Target, a dirigent protein from leotiomyceta (possibly a single domain): MLRSATIALAALSAIASAANITTLKPSSLTPFLHMDLKVEDSTFVTTTNGILTGQANNQGGTFSGNITGTVLKLGTEYETFPTAGMQAQSTYDNVFSLNTTDGTAMLLTVAANIHYTPNADGTIQLRGFGRMTFGASTPQYEYLTYGDYVTEFEAIYPSGKVSVDVFELGSSGHY

Starting binder, a 113-residue nanobody: DVQLQASGGGSVQAGGSLRLSCVASQNVGVLSVMGWYRQVPGSQRERVALIFVRLKDYAGSVEGRFTISRDNAKNSIYLQMNNLKPEDSAVYYCRAREGGGYWGQGTQVTVSS

Predicted starting complex, target first:
Amino acid sequence: MLRSATIALAALSAIASAANITTLKPSSLTPFLHMDLKVEDSTFVTTTNGILTGQANNQGGTFSGNITGTVLKLGTEYETFPTAGMQAQSTYDNVFSLNTTDGTAMLLTVAANIHYTPNADGTIQLRGFGRMTFGASTPQYEYLTYGDYVTEFEAIYPSGKVSVDVFELGSSGHY
Amino acid sequence: DVQLQASGGGSVQAGGSLRLSCVASQNVGVLSVMGWYRQVPGSQRERVALIFVRLKDYAGSVEGRFTISRDNAKNSIYLQMNNLKPEDSAVYYCRAREGGGYWGQGTQVTVSS
């Protein structure tokens, strides 16, 4: 009794003592696609509530990976800086128009936060994290609308370019 | 290249305040990365403050005591320096990315014990 109960209790204690903040393991991140974007400087407006919003026209680019094609020069990106407690952070919103190599149009909606870090040479490092959602125009690509996609992107201001990685989230289960 | 002119230096007792000004020769807008730098003879220049859009960044030695600000209508940035210490004594320069490699003469700040 004591030898068997001690072994079982120790095994349960070892599992419980993993000291996890969460009950789920960290989600898997499977590389899905990469985007290279051209960007232009934003035009800024301060609204009466003190929020500063930048707008710029999309300048296009390319994407490759599980799907491949071009990003069209359609639509406007929005970047909003809060008024109080400037956290070296902004929010970013956009809808990209995509054209796959097989000629299929798609939408890619982005909602992200951008973090800014000054470099020693006076340039600004941008690093963003966000969610992406596909809008499919054909049944061939409808499966993309049911996936869960996140992005990490980076740039050096003022290079005029942004490098974007997109990952598909998956479950890694419980501890 | 945009020309930048720093002014407002002077002598002050420790614990005092000074306000530096920097005027650009043309409009550089909120997207210009602008900063204040200082140099003590025999040392490298160090950045003490930077402004980009609403991002303000400070060297640890001046954080809480110095405040950078911008007035786009006057093509100017400012450095409010409070609770000055003898270690703050230096020549102060302003820079913008559009200013190229030119540092100019700067403005001398001298803080006495």

The site includes target Phe44, Phe81, Tyr116, Pro118, Ile124 and Tyr157 in strands, and Asp41, Ala88 and Pro158 in loops. The nanobody meets it mainly through CDR1 and CDR2. Numbering is sequential along each chain and follows no antibody scheme. All structures and binding outcomes here are computed predictions, not measurements. Each mutant is made from, and compared with, the best binder so far, called the working design.

The first mutant is p.Gly29Ser/p.Leu31Phe, in CDR1. Gly29 has no steady contact, while Leu31 touches target Asp41 and Phe44 and hydrogen-bonds through the backbone to Tyr157. The mutant likely ties with the working design on predicted binding and is not kept. Phe31 retains that bond and meets target Ser42, Phe44 and Phe81, Ser29 stays free, and binder Arg97 leaves target Pro158. Gains and losses may cancel.

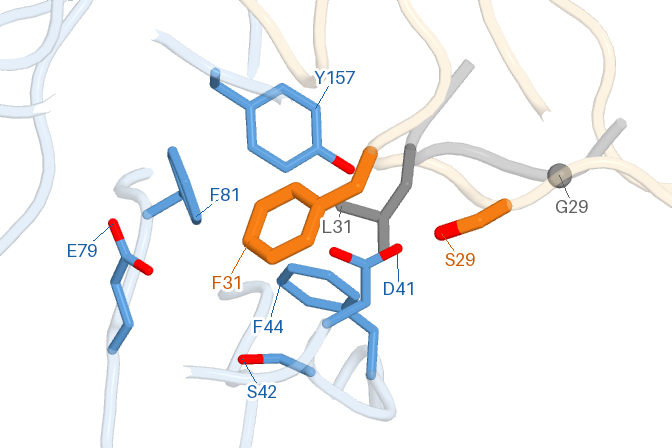
The p.Gly29Ser/p.Leu31Phe changes near target Asp41, Ser42, Phe44, Phe81 and Tyr157, with old side chains gray, new ones orange and target residues blue. Only one of the repeated predictions is pictured each time, with dashes for its possible hydrogen bonds; the text counts only contacts that most of the models share.

In CDR2, p.Leu50Trp replaces a leucine lying against target Pro118 and Ile124. The change is predicted to hurt and is dropped. The mutant cannot be placed reliably on the target, perhaps because the indole is too large for this space.

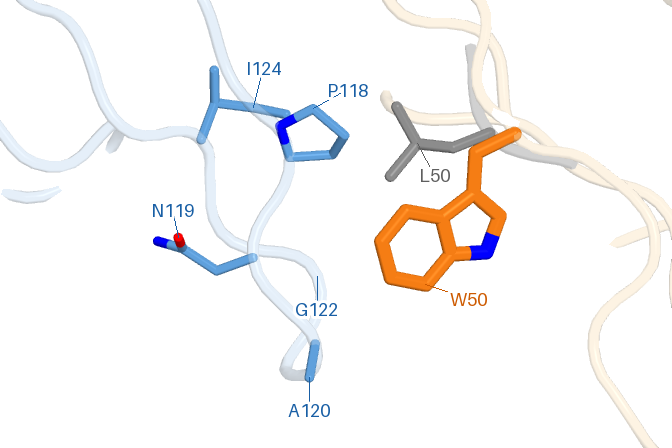
The p.Leu50Trp change with target Pro118, Gly122 and Ile124.

The p.Asp57Tyr/p.Arg97Val mutant alters CDR2 Asp57, which touches target Pro118, and CDR3 Arg97, which touches Pro158. The modelled complex appears more stable, and both changes enter the working design. Tyr57 covers target Ala88, Tyr116 and Pro118 and hydrogen-bonds to the Tyr116 backbone, while Val97 only grazes Gly122 and Thr123. A ring plausibly suits this nonpolar patch better than a carboxylate, but neither change is tested alone.

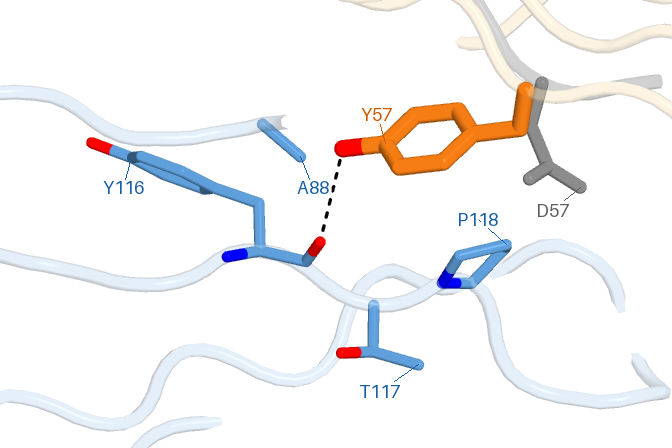
The p.Asp57Tyr change with target Ala88, Tyr116 and Pro118.

The CDR2 change p.Leu55Arg replaces a leucine now nestled among target Phe81, Ala88 and Tyr116. Predicted association deteriorates sharply, and the leucine stays. No dependable binding arrangement emerges, probably because a long, charged side chain fits poorly among these hydrophobic groups.

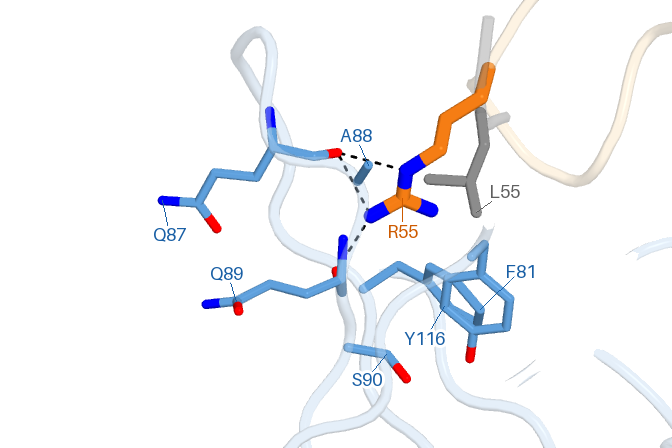
The p.Leu55Arg change with target Phe81, Ala88 and Tyr116.

Next door, p.Arg54Tyr replaces an arginine that hydrogen-bonds to the backbone of target Gly50 and Pro82 and rests on target Leu52 and Phe81. The mutant likely loses on predicted binding and is set aside. Tyr54 keeps the nonpolar contacts but forms neither bond, suggesting that arginine's value lies in donating hydrogen bonds to backbone carbonyls.

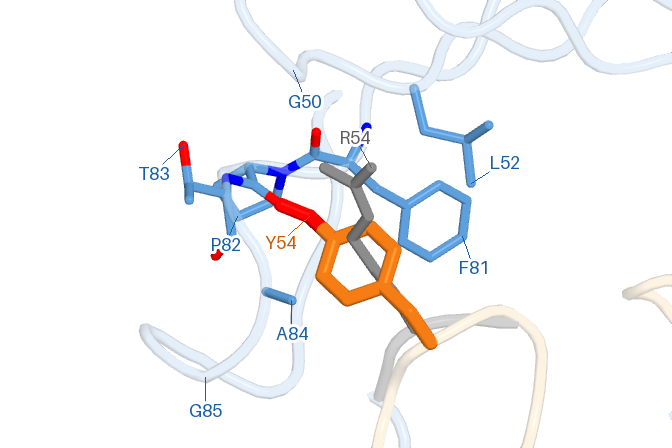
The p.Arg54Tyr change with target Gly50, Leu52, Phe81 and Pro82.

The p.Phe52Met change removes a CDR2 ring that sits against target Tyr116, Ile124 and Tyr157. It is predicted to hurt badly and is not kept. The mutant's position on the target is uncertain. Methionine is hydrophobic too, but presumably cannot replace a flat, rigid ring among the tyrosines.

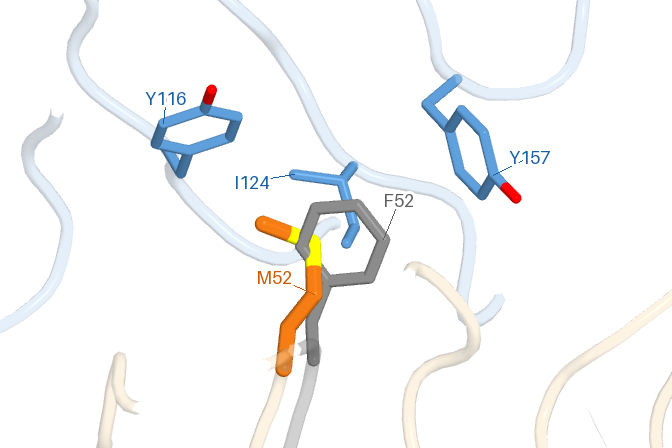
The p.Phe52Met change with target Tyr116, Ile124 and Tyr157.

In CDR1, p.Ser32Asn alters a serine with no steady target contact. The modelled complex appears more stable, and this mutant becomes the working design. Asn32 and binder Glu98 both now touch and hydrogen-bond to target Tyr157, while binder Leu31 leaves target Asp41 and Phe44. The longer side chain probably helps by reaching surface that serine cannot.

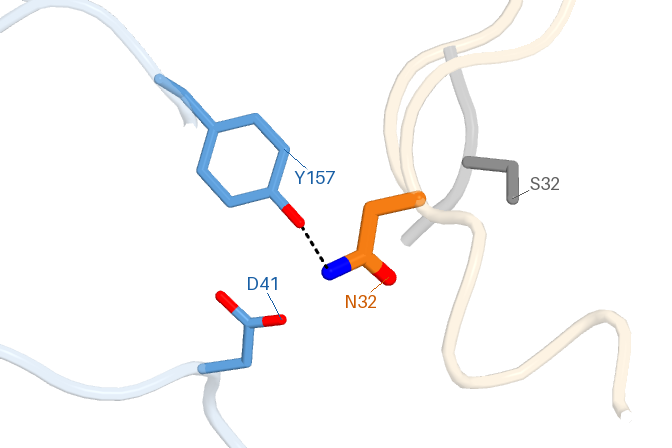
The p.Ser32Asn change with target Asp41 and Tyr157.

The p.Phe52Leu change returns to the ring contacting target Tyr116, Ile124 and Tyr157. Predicted association deteriorates greatly, so phenylalanine remains. Leu52 still reaches Tyr116 and Ile124 but misses Tyr157, which also loses its hydrogen bonds to binder Asn32 and Glu98. Together with the methionine result, this suggests that the ring's size and shape matter beyond hydrophobicity.

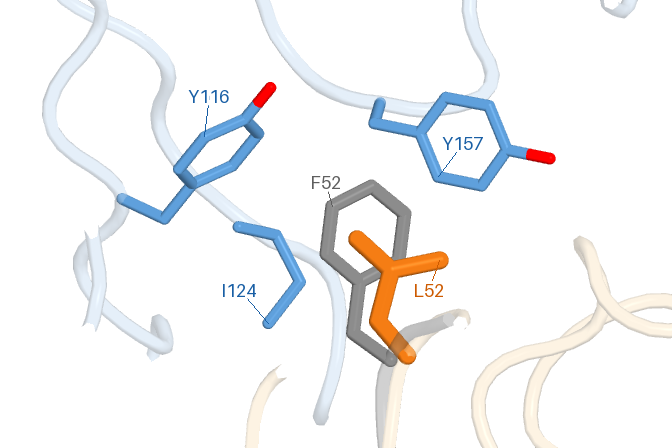
The p.Phe52Leu change with target Tyr116, Ile124 and Tyr157.

In CDR3, p.Arg95Thr/p.Val97Thr replaces Arg95, which hydrogen-bonds to the backbone of target Asp121, and Val97, which now lies against Gly122 and Thr123. The mutant likely loses by a wide margin on predicted binding and is discarded. Neither threonine holds a steady contact, and binder Asn32 and Glu98 lose their bonds to target Tyr157. Shorter reach at 95 or added polarity at 97 could be responsible.

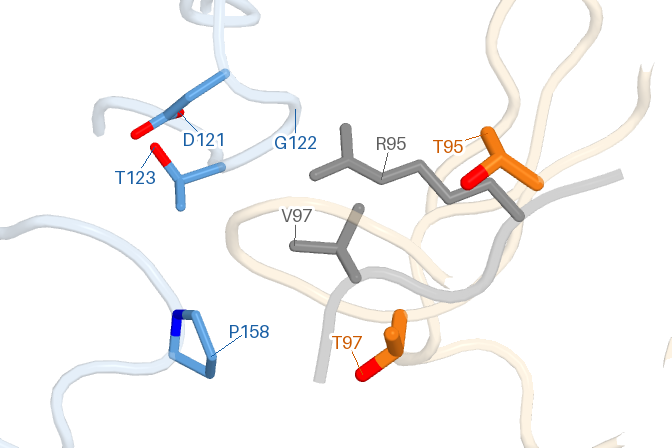
The p.Arg95Thr/p.Val97Thr changes with target Asp121, Gly122 and Thr123.

The p.Tyr57Trp change enlarges a ring that touches target Ala88 and Pro118 and hydrogen-bonds to the Tyr116 backbone. It is predicted to help and joins the working design. Trp57 gives up the bond but spans target Ala88, Tyr116, Pro118 and Ile124. Broader nonpolar coverage apparently outweighs the lost polar contact.

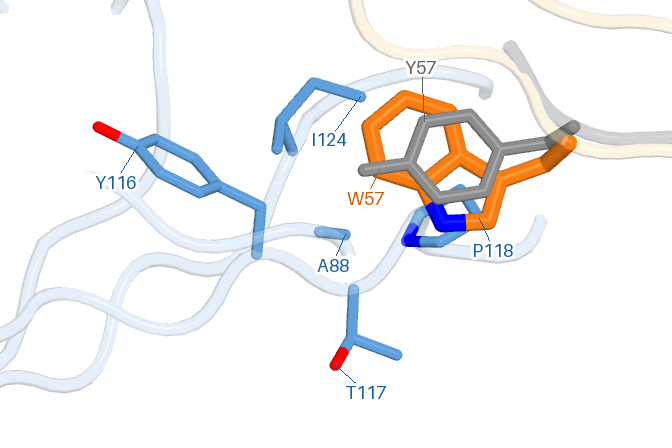
The p.Tyr57Trp change with target Ala88, Tyr116, Pro118 and Ile124.

In CDR3, p.Glu98Ile replaces a glutamate that hydrogen-bonds to target Tyr157 and touches both it and Pro158. The modelled complex appears about as stable as before, and Glu98 is retained. Ile98 contacts the same residues without the bond, which therefore seems dispensable when a nonpolar side chain covers that surface.

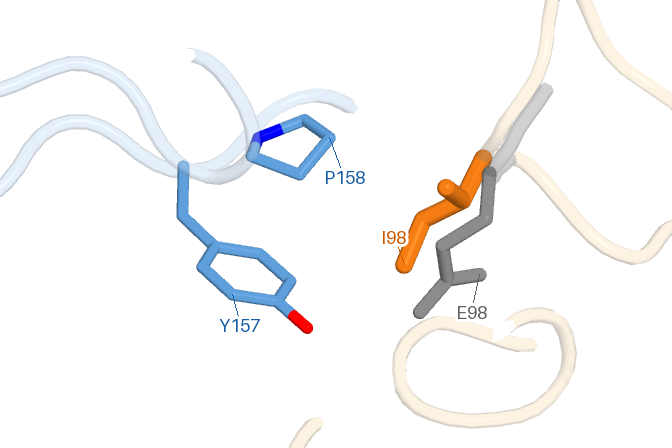
The p.Glu98Ile change with target Tyr157 and Pro158.

The p.Leu55Val/p.Trp57Ile mutant shrinks Leu55, set against target Phe81, Ala88 and Tyr116, and Trp57, set against Ala88, Tyr116, Pro118 and Ile124. Predicted association deteriorates steeply, and both changes are dropped. Val55 keeps the leucine's partners, but Ile57 reaches only target Thr117 and Pro118, and binder Asn32 and Arg95 lose their hydrogen bonds. Reduced coverage at 57 is a plausible cause, though valine may contribute.

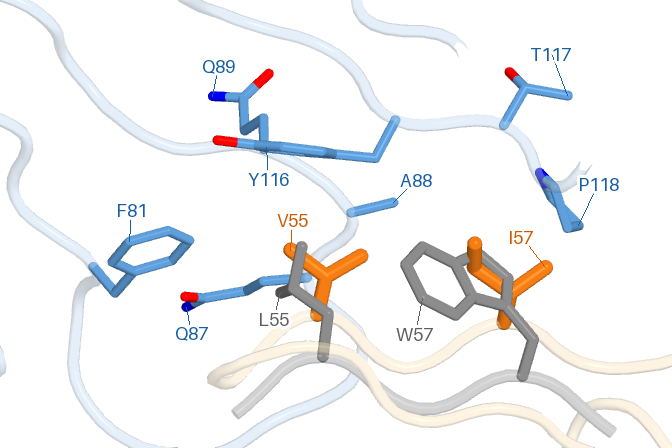
The p.Leu55Val/p.Trp57Ile changes with target Phe81, Ala88, Tyr116, Thr117 and Pro118.

In CDR1, p.Gly29Ser/p.Val33Leu alters Gly29, which has no steady partner, and Val33, which touches target Ile124 and Tyr157. The mutant likely wins on predicted binding and becomes the working design. Leu33 keeps both contacts and extends to target Thr123, while Ser29 remains free. The leucine may fill the space better, but an effect of serine on the loop cannot be excluded.

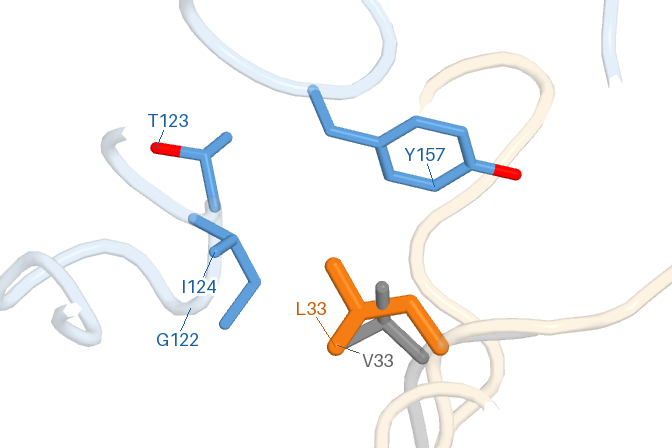
The p.Val33Leu change with target Thr123, Ile124 and Tyr157.

The p.Asn32Trp/p.Leu55Tyr mutant replaces Asn32, hydrogen-bonded to target Tyr157, and Leu55, lodged among Phe81, Ala88 and Tyr116. The pair is predicted to hurt severely and is not kept. Trp32 meets target Phe44 instead of Tyr157, and Tyr55 retains only Ala88. Either ring may be too bulky to sit where its predecessor does.

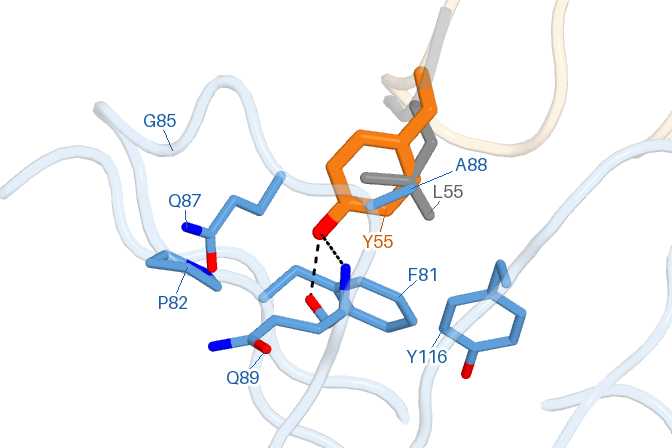
The p.Leu55Tyr change with target Phe81, Ala88 and Tyr116.

The p.Leu50Phe/p.Arg95Glu mutant alters Leu50, now only brushing target Pro118, Gly122 and Ile124, and Arg95, bonded to the Asp121 backbone. The modelled complex appears far less stable, and the mutant is discarded. Phe50 presses more closely on the leucine's partners, Glu95 has no steady contact, and binder Glu98 comes near the like-charged target Asp41. Glutamate cannot donate arginine's hydrogen bond and may be repelled by Asp121, although crowding by Phe50 is also possible.

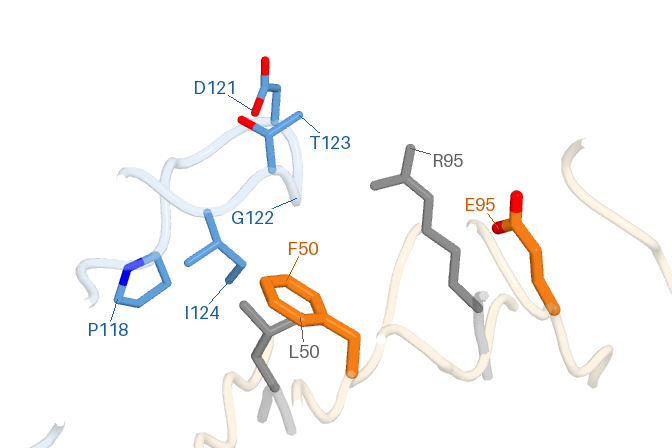
The p.Leu50Phe/p.Arg95Glu changes with target Pro118, Asp121, Gly122 and Ile124.

The p.Leu33Tyr change replaces the leucine contacting target Thr123, Ile124 and Tyr157. Predicted association deteriorates markedly, and Leu33 stays. Tyr33 touches target Gly122 and Ile124 but loses Thr123 and Tyr157. Binder Arg95 also loses its bond to target Asp121, and binder Glu98 approaches target Asp41. The ring probably overfills a space that accommodates valine or leucine.

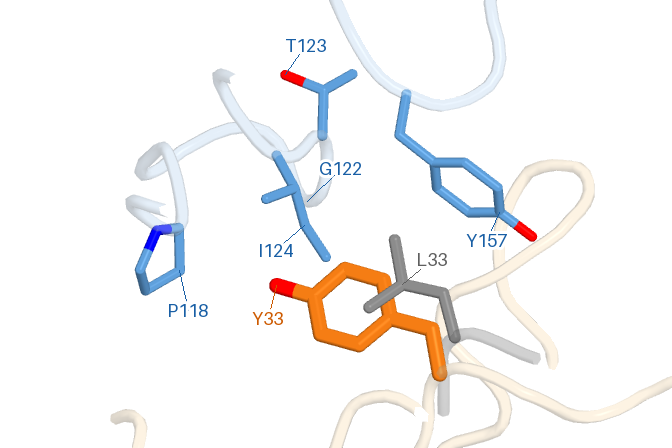
The p.Leu33Tyr change with target Gly122, Thr123, Ile124 and Tyr157.

The p.Asn32Leu change removes the amide that hydrogen-bonds to target Tyr157. The mutant likely ties with the working design on predicted binding, and Asn32 is retained. Leu32 lies against target Asp41, Phe44 and Tyr157, so nonpolar contact from a similarly sized side chain seems able to replace the bond.

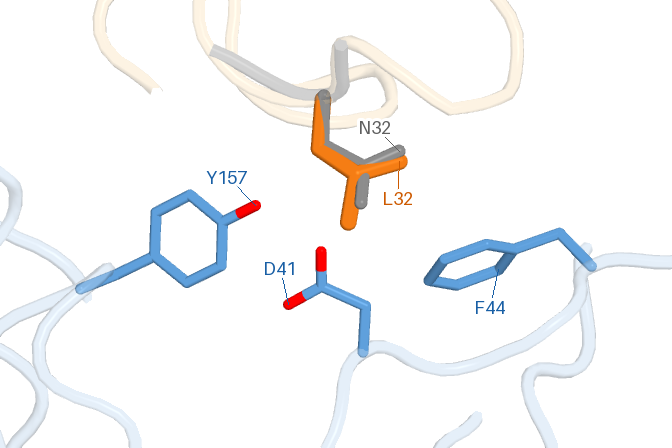
The p.Asn32Leu change with target Asp41, Phe44 and Tyr157.

The best design overall is p.Gly29Ser/p.Ser32Asn/p.Val33Leu/p.Asp57Trp/p.Arg97Val. It is predicted to bind far better than the starting nanobody, with a confidently modelled interface.

Final binder: DVQLQASGGGSVQAGGSLRLSCVASQNVSVLNLMGWYRQVPGSQRERVALIFVRLKWYAGSVEGRFTISRDNAKNSIYLQMNNLKPEDSAVYYCRAVEGGGYWGQGTQVTVSS

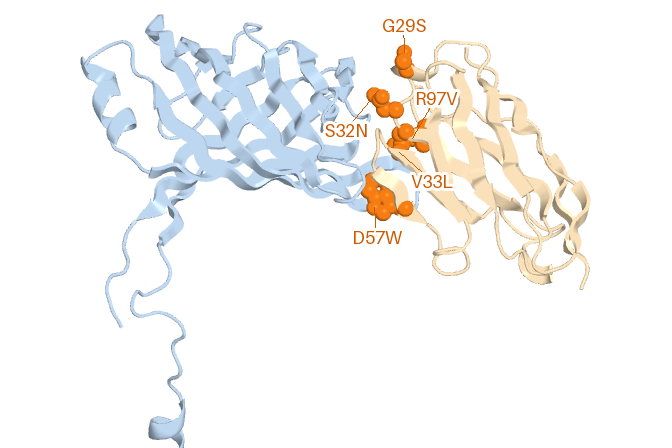
The final complex, with the target pale blue, the binder pale orange and side chains that differ from the start as orange spheres.

The predictions favor a binder that covers the target's hydrophobic surface around Tyr116, Pro118, Ile124 and Tyr157 with closely sized side chains. On the binder, they favor phenylalanine at 52 and tryptophan at 57, along with leucine at 55 against target Phe81, Ala88 and Tyr116. Leucine at 33 and valine at 97 face target Thr123, though each is introduced only alongside another change.

Around this core, the predictions favor arginine at binder position 54 and, less certainly, at 95, both bonding to target backbone. Binder Val53 and framework Arg47 also make contacts but are never varied. Beside target Tyr157, either polar or nonpolar side chains serve: asparagine or leucine at binder position 32, and glutamate or isoleucine at 98.

The changes predicted to weaken binding on their own are methionine or leucine at 52, arginine at 55, tyrosine at 33 or 54, and tryptophan at 50. Shrinking 55 and 57 together, placing aromatic rings at both 32 and 55, and replacing Arg95 are also disfavored, on the less specific evidence of paired changes.